# Design review: a nanobody against a glutaredoxin domain-containing protein

The target is a glutaredoxin domain-containing protein from Bacillaceae.

Target sequence: MGKRNVIVYTSNDCTHCARVLEKLSDWNVEYEEKNISENREYFKELQSKKIYGTPATFIDGEKILGFQERKLKQALKIRSDETFFVDTDSMNFS

Starting nanobody, numbered sequentially along the chain: DVQLVESGGGLVQPGGSLRLSCAASGFTFSDYDMGWFRQAPGKEREFIGAINWSGGTTYYAVSEKGRFTISRDNSKNTLYLQMNSLRPEDTAVYYCAAKRSDDYFAIAEEDLEYWGQGTLVTVSS

Structure prediction before any mutation:
């Protein structure tokens, strides 16, 4: 988990970009932000991957476009708030 | 029954201008983000630029610096590519493509749903 390579391509005035970064921070995930509005070489990188626009999140090479919280959690293997309460032995189906 | 039909291609001299059109039918045009691409013989298809559903936001390939302008007219279901200062290296088949819009305007080329058949642009003296 602490070794994940997380890269987020962002742009200025991008609401969904802000939501992605906020969630990554909430989950204490280290990430590298590449803002294409601030550096055209970042947009060139993204275009070389045949992706045109932001946000684009890469987690160990897996891409996720837009703000997709469930997909982000799955790719990051985060289960803290959902797996905590699905332990069936603690629920005992009584 | 979905169609994207490019037109306006042809022979043009270096330094000339050309306006391509992409006529759309079979879907609600204003729900789609659109892109322009081109492919020269023996080369990979190359991104030119994209425009969101309303026409309010555009992206251009980093290599295309101010010579090309993408626009759309949703009342006519038509996408446009204005090409100025044309060079022989702009010779290619030009394609439009469409993807149903998301509210974040990011397009993976593999997710483009519809492609036109292309229109040939030849830049030669």
């Amino acid at each position: 988990m602490g070794k994940r390579n997380v890269i987020v391509y962002t742009s200025n005035d991008c609401t969904h970009c802000a939501r992605v970064l906020e969630k990554l921070s909430d989950w204490n995930v280290e990430y590298e932000e590449k803002n294409i509005s601030e550096n055209r070489e970042y947009f060139k990188e993204l275009q070389s991957k045949k992706i045109y626009g932001t946000p684009a999140t890469f987690i160990d090479g897996e891409k996720i476009l837009g703000f997709q919280e469930r997909k982000l959690k799955q790719a990051l293997k985060i289960r803290s708030d959902e797996t905590f309460f699905v332990d069936t032995d603690s629920m005992n189906f009584s | 029954d979905v169609q994207l039909v490019e037109s306006g291609g042809g022979l043009v001299q270096p330094g000339g201008s050309l306006r391509l059109s992409c006529a759309a039918s079979g879907f609600t045009f204003s729900d789609y983000d659109m892109g322009w691409f081109r492919q020269a013989p023996g080369k990979e298809r190359e991104f030119i630029g994209a425009i969101n559903w309303s026409g309010g936001t555009t992206y251009y390939a980093v290599s295309e610096k101010g010579r090309f302008t993408i626009s759309r007219d949703n009342s006519k279901n038509t996408l446009y590519l204005q090409m100025n200062s044309l060079r022989p290296e702009d010779t290619a088949v030009y394609y439009c493509a469409a993807k149903r819009s998301d509210d974040y305007f990011a397009i993976a080329e593999e997710d483009l749903e519809y492609w036109g058949q292309g229109t040939l642009v030849t830049v030669s003296s």

All structures here are computed, so every effect on binding is a prediction rather than a measurement.

## 1. A106T and D111V

Making A106T and D111V in CDR3 gives a mutant that ranks far worse than the starting design, the first incumbent. Binder A106 originally rests against target G53 and T54, while binder D111 only grazes target L65. The mutant cannot be placed reliably on the target. Branched threonine may crowd a snug site, but the two edits cannot be judged separately.

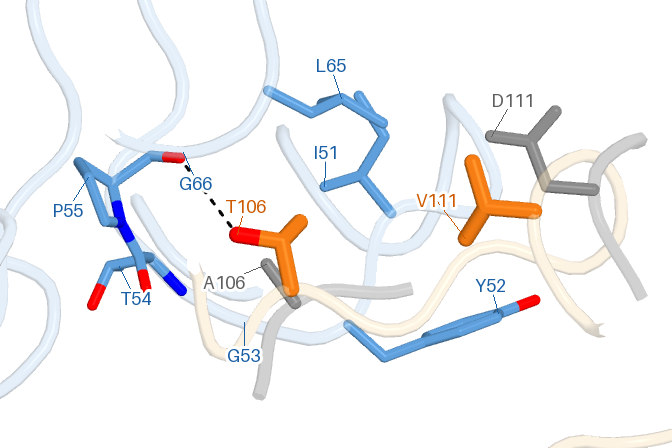
A106T and D111V are shown near target G53, T54 and L65, with old side chains gray, new ones orange and target residues blue. In every panel, a dashed line is a polar contact in that particular model; the text counts only contacts that most of the models share.

## 2. Y104F

Predicted affinity falls with Y104F in CDR3. Phenylalanine lies against target H16, L65 and G66 just as tyrosine does, and binder E109 even gains a salt bridge to target K50. The missing hydroxyl appears to matter, although these contacts do not show why.

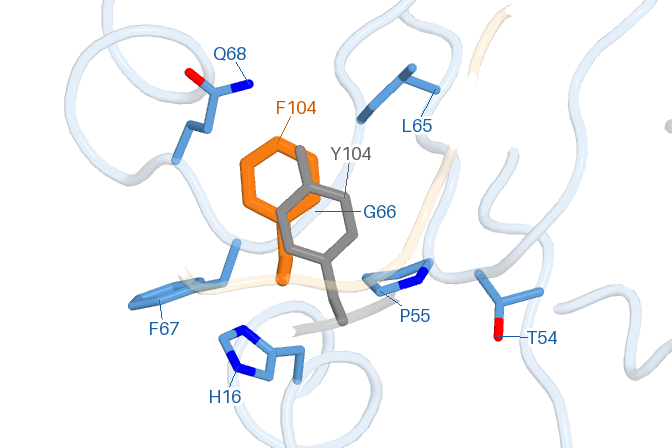
Y104F is shown beside target H16, L65, G66 and Q68.

## 3. Y59Q

The CDR2 edit Y59Q scores far below the incumbent. The tyrosine sits against target F43, Y52 and G53, whereas the glutamine mutant has no dependable binding position. A flexible amide probably cannot replace a broad ring on this partly aromatic surface.

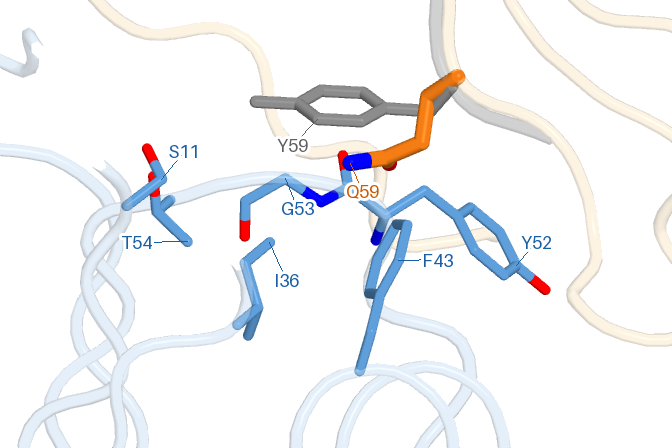
Y59Q is overlaid on the incumbent's pose near target F43, Y52 and G53.

## 4. Y59F

Y59F ranks worse, though by less than Y59Q. The ring still meets target Y52 and G53 but loses target F43, and the backbone of binder V62 loses its hydrogen bond to target Q47. Together, these two mutants suggest that the ring does much of the work at position 59 and its polar tip adds something more.

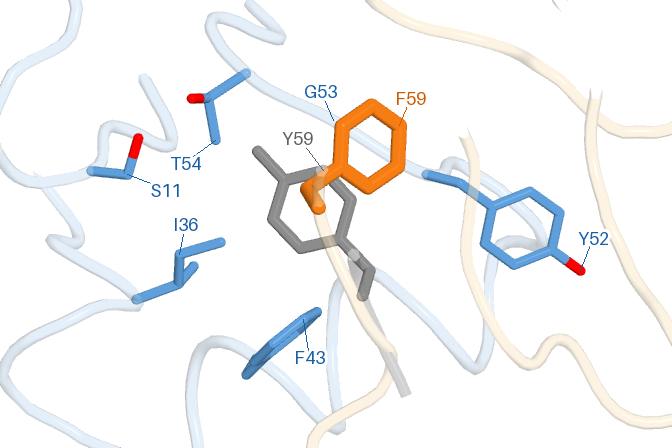
Y59F appears with target F43, Y52 and G53.

## 5. E110K

With E110K in CDR3, the nanobody is predicted to bind far worse. The glutamate forms a salt bridge with target K63, and no convincing complex emerges once its charge is reversed. The likely cause is the loss of that pairing, perhaps compounded by repulsion between the two lysines.

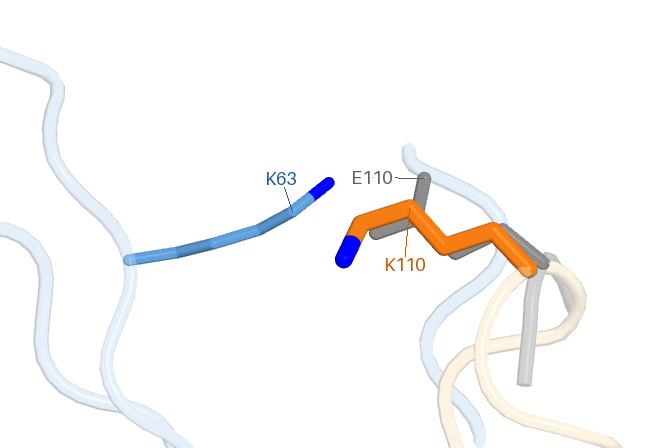
E110K is drawn with target K63.

## 6. Y104W and A106G

Combining Y104W and A106G in CDR3 makes predicted affinity fall steeply. In the incumbent, Y104 covers target H16, L65 and G66, and binder A106 fits against target G53 and T54. The mutant's placement is too uncertain to assign contacts. Tryptophan could be too bulky, or glycine could loosen the loop, and this pair does not distinguish the two.

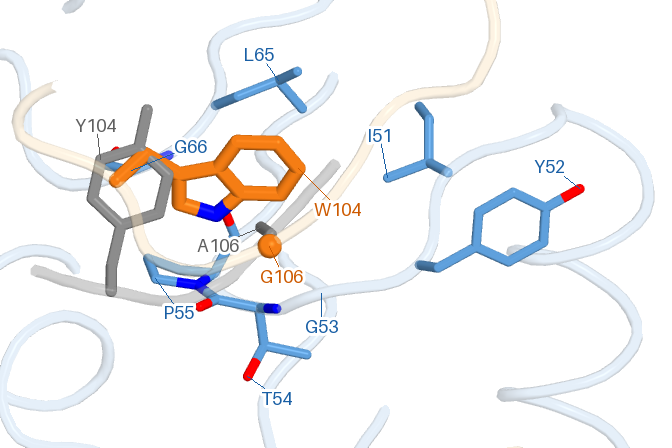
Y104W and A106G are shown near target G53, T54, L65 and G66.

## 7. E109L and D111I

The CDR3 pair E109L and D111I scores far below the incumbent. Binder E109 normally lies against target K50 and Y52, with a backbone-to-backbone hydrogen bond to the former and another hydrogen bond to the latter. Binder D111 is peripheral. With both acids made hydrophobic, no reliable binding arrangement remains. Leucine's lack of a polar group is a plausible cause, though D111I may contribute.

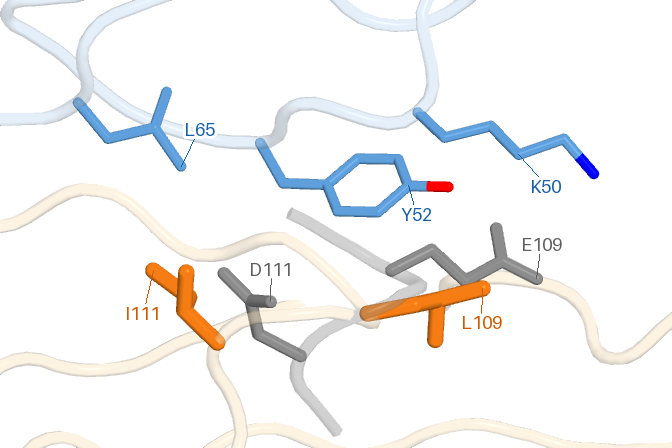
E109L and D111I appear with target K50, Y52 and L65.

## 8. A106G and E109M

A mutant carrying A106G and E109M ranks far worse. Glycine removes the methyl group next to target G53 and T54. Methionine keeps roughly the reach of glutamate toward target K50 and Y52 but lacks its carboxylate. Either loss could matter, and the modelled complex is too uncertain to show new contacts.

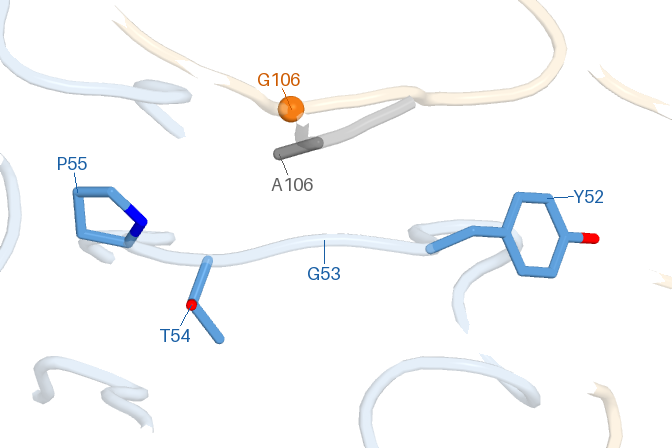
A106G is shown beside target Y52, G53, T54 and P55.

## 9. Y104H

Y104H is predicted to bind worse than the incumbent, which is still the starting design. Histidine keeps the contacts with target H16, L65 and G66, adds target Q68, and forms a hydrogen bond to the backbone of target L65. Elsewhere, binder Y59 loses its packing against target Y52. That loss may outweigh the local gains, which is a reason to inspect the whole interface after any edit.

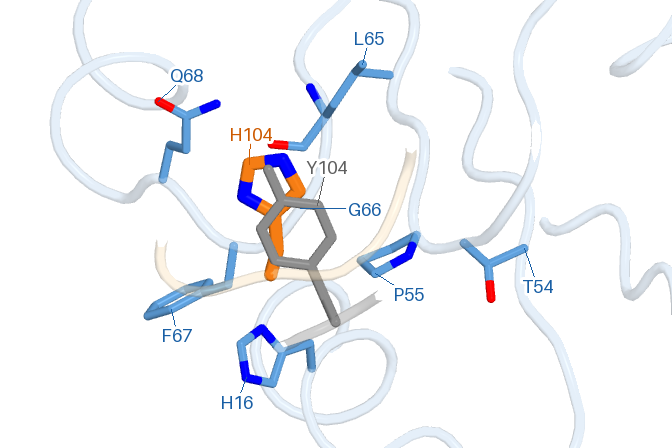
Y104H is drawn among target H16, L65, G66 and Q68.

## 10. Y59W and F105Q

Predicted affinity rises with Y59W in CDR2 and F105Q in CDR3, and both edits pass into the new incumbent. Binder W59 trades tyrosine's packing for a hydrogen bond to the backbone of target Y52, presumably through its indole NH. Where F105 only brushes target Y52, G53 and T54, binder Q105 rests against target H16 and makes a backbone-to-backbone hydrogen bond with target T54.

The surroundings shift too. Binder A61 now meets target F43, binder Y60 and V62 lose their backbone hydrogen bonds to target Q47, and binder Y104 stops packing against target H16. Better hydrogen bonding to the target loop may explain the gain, but neither edit can take sole credit.

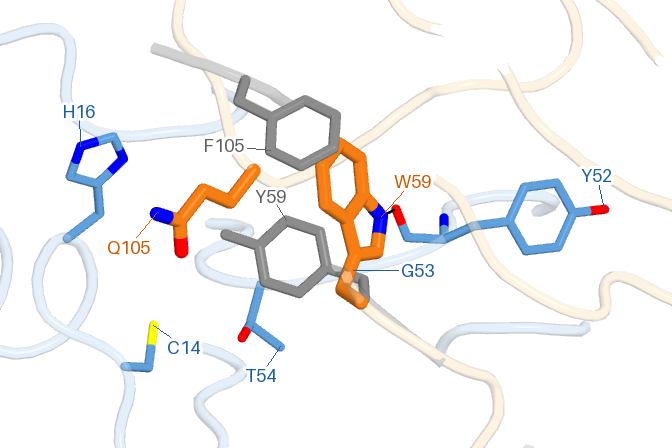
Y59W and F105Q are shown near target H16, Y52 and T54, with the old binder overlaid on the new pose.

## 11. A106G

On its own, A106G ranks far worse than the new incumbent. The alanine here nestles against target G53, T54 and L65, and without it the nanobody finds no trustworthy placement. Its methyl group probably fills a small space, restrains the loop, or both. This edit could therefore account for mutants 6 and 8, although they have a different background and their other edits may also be harmful.

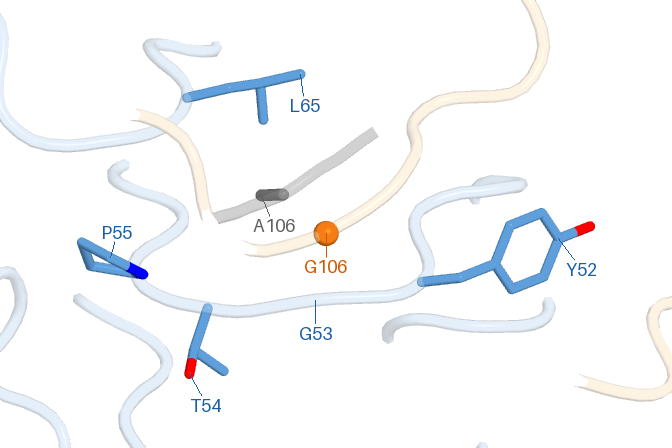
A106G appears with target G53, T54 and L65.

## 12. W59Y and Y104F

The reversion W59Y, together with Y104F, scores below the incumbent. Binder Y59 touches target G53 but lacks tryptophan's hydrogen bond to the backbone of target Y52. Binder F104 stays against target L65, G66 and Q68, while losing the hydrogen bond that tyrosine makes to that glutamine in this incumbent.

Binder Q105 also loses its backbone bond to target T54. New packing by binder F47 on target Q47 and binder V62 on target R40 apparently does not make up for the missing hydrogen bonds. Each edit's share of the decline is unresolved.

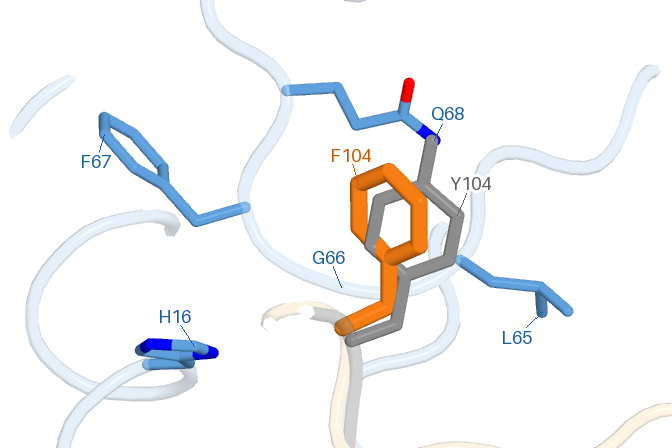
Y104F is shown with target L65, G66 and Q68.

## 13. E110Y

Predicted affinity falls sharply with E110Y. Tyrosine still reaches target K63, lying against it and forming a hydrogen bond, but the salt bridge is gone. Taken with E110K, this suggests that the position needs a negative charge and that neutral contact is a poor substitute.

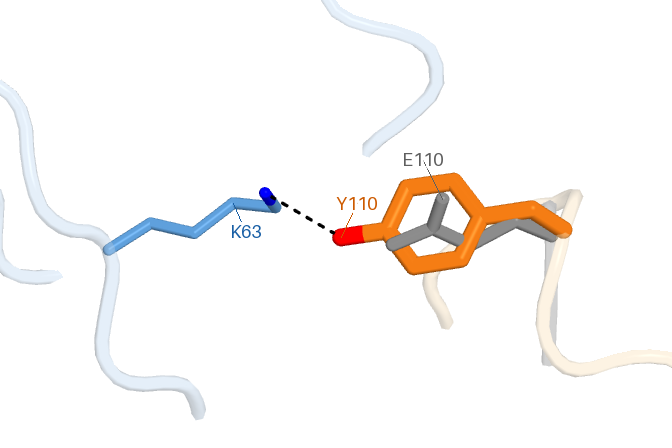
E110Y is shown next to target K63.

## 14. Q105F and E109I

With the reversion Q105F and the edit E109I, the nanobody is predicted to bind far worse. The incumbent uses Q105 to engage target H16 and T54, and E109 to engage target K50 and Y52. The mutant yields no credible bound arrangement. Every hydrophobic replacement tried for binder E109 fares badly, but each comes with a second edit, so the need for glutamate remains an inference.

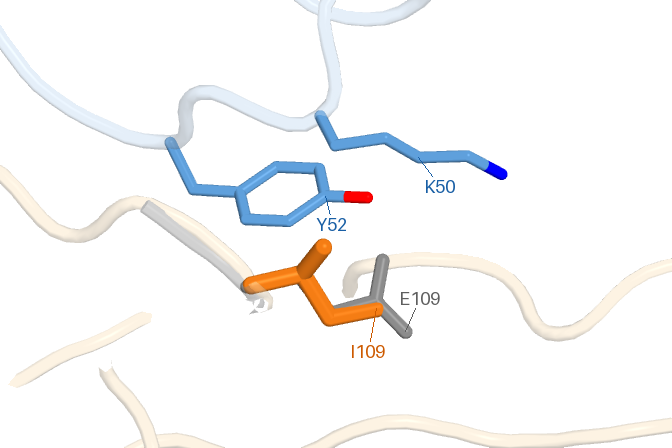
E109I is drawn with target K50 and Y52.

## 15. W59Q

W59Q scores far below the incumbent. The hydrogen bond to the backbone of target Y52 disappears, and glutamine only skims target G53 and T54. Glutamine can also donate a hydrogen bond, so tryptophan's advantage probably lies in a large, rigid ring that holds its donor in place. This agrees with the result for Y59Q.

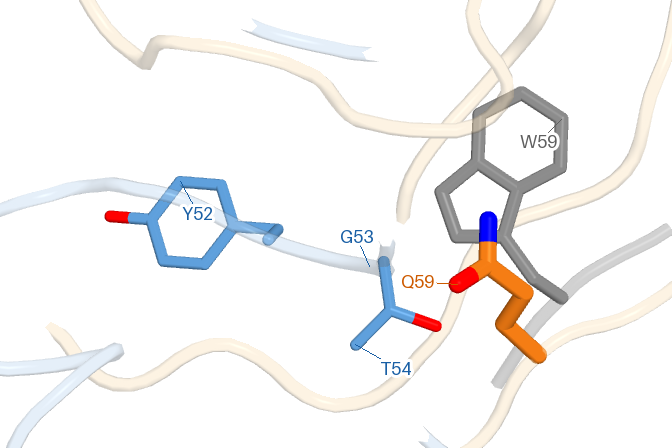
W59Q appears beside target Y52, G53 and T54.

## 16. N52D

The CDR2 edit N52D ranks better and is carried forward. Neither asparagine nor aspartate at binder position 52 makes a persistent contact with the target, but binder Q105 gains a hydrogen bond to target T15. An indirect effect on loop shape or electrostatics is possible, though the contacts do not establish one.

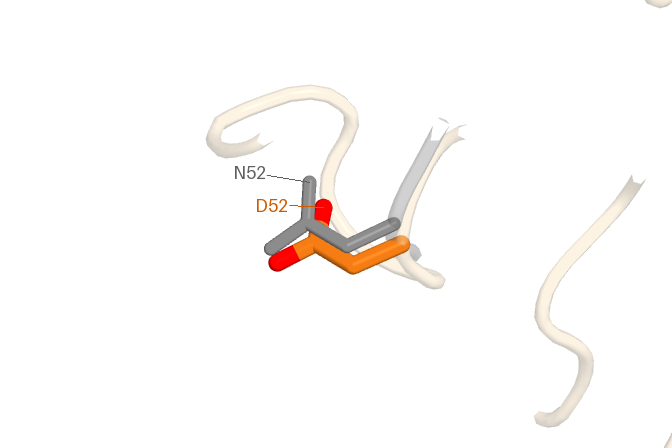
N52D is shown with no target residue near enough to draw.

## The final design

The best design overall carries N52D, Y59W and F105Q. It ranks far better than the start, and its interface is predicted with moderate confidence.

Final sequence: DVQLVESGGGLVQPGGSLRLSCAASGFTFSDYDMGWFRQAPGKEREFIGAIDWSGGTTWYAVSEKGRFTISRDNSKNTLYLQMNSLRPEDTAVYYCAAKRSDDYQAIAEEDLEYWGQGTLVTVSS

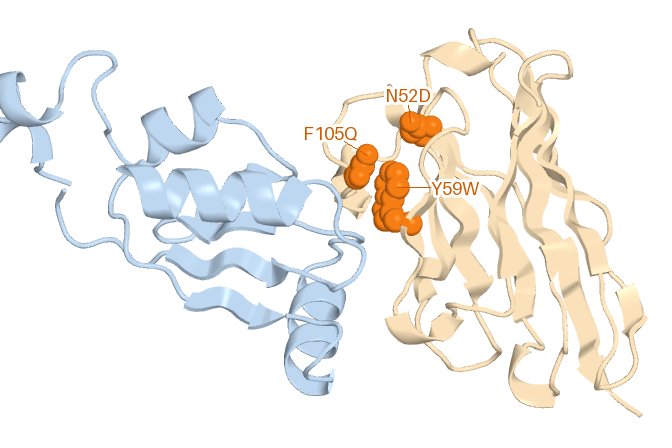
The final complex has the target in pale blue, the binder in pale orange and the side chains that differ from the start as orange spheres.

## What this target wants

The predictions favor a binder that follows the target loop from K50 to T54. In CDR3, binder I107 and E109 pair their backbones with target Y52 and K50, respectively. The framework contributes as well: binder F37 and F47 meet target Y52, binder V62 meets target I36 and F43, and binder E44 forms a salt bridge with target K50. No mutant tests these framework positions or I107.

Single edits give the clearest preferences. The binder does best with alanine at 106 against the target loop, glutamate at 110 opposite target K63, and tyrosine at 104 over target L65, G66 and Q68. Binder position 59 favors an aromatic ring bearing a hydrogen bond donor. Tryptophan there and glutamine at 105 are favored as a pair, aspartate at 52 seems to help indirectly, and glutamate at 109 is worth keeping on the evidence of paired edits.

In the binder, the predictions argue most strongly against glycine at 106, glutamine at 59 and loss of the negative charge at 110. Phenylalanine at 59 or 104 and histidine at 104 carry smaller penalties. Tryptophan at 104, threonine at 106 and hydrophobic residues at 109 or 111 occur only in poorly ranked double mutants, so they call for caution even though their individual effects are unknown.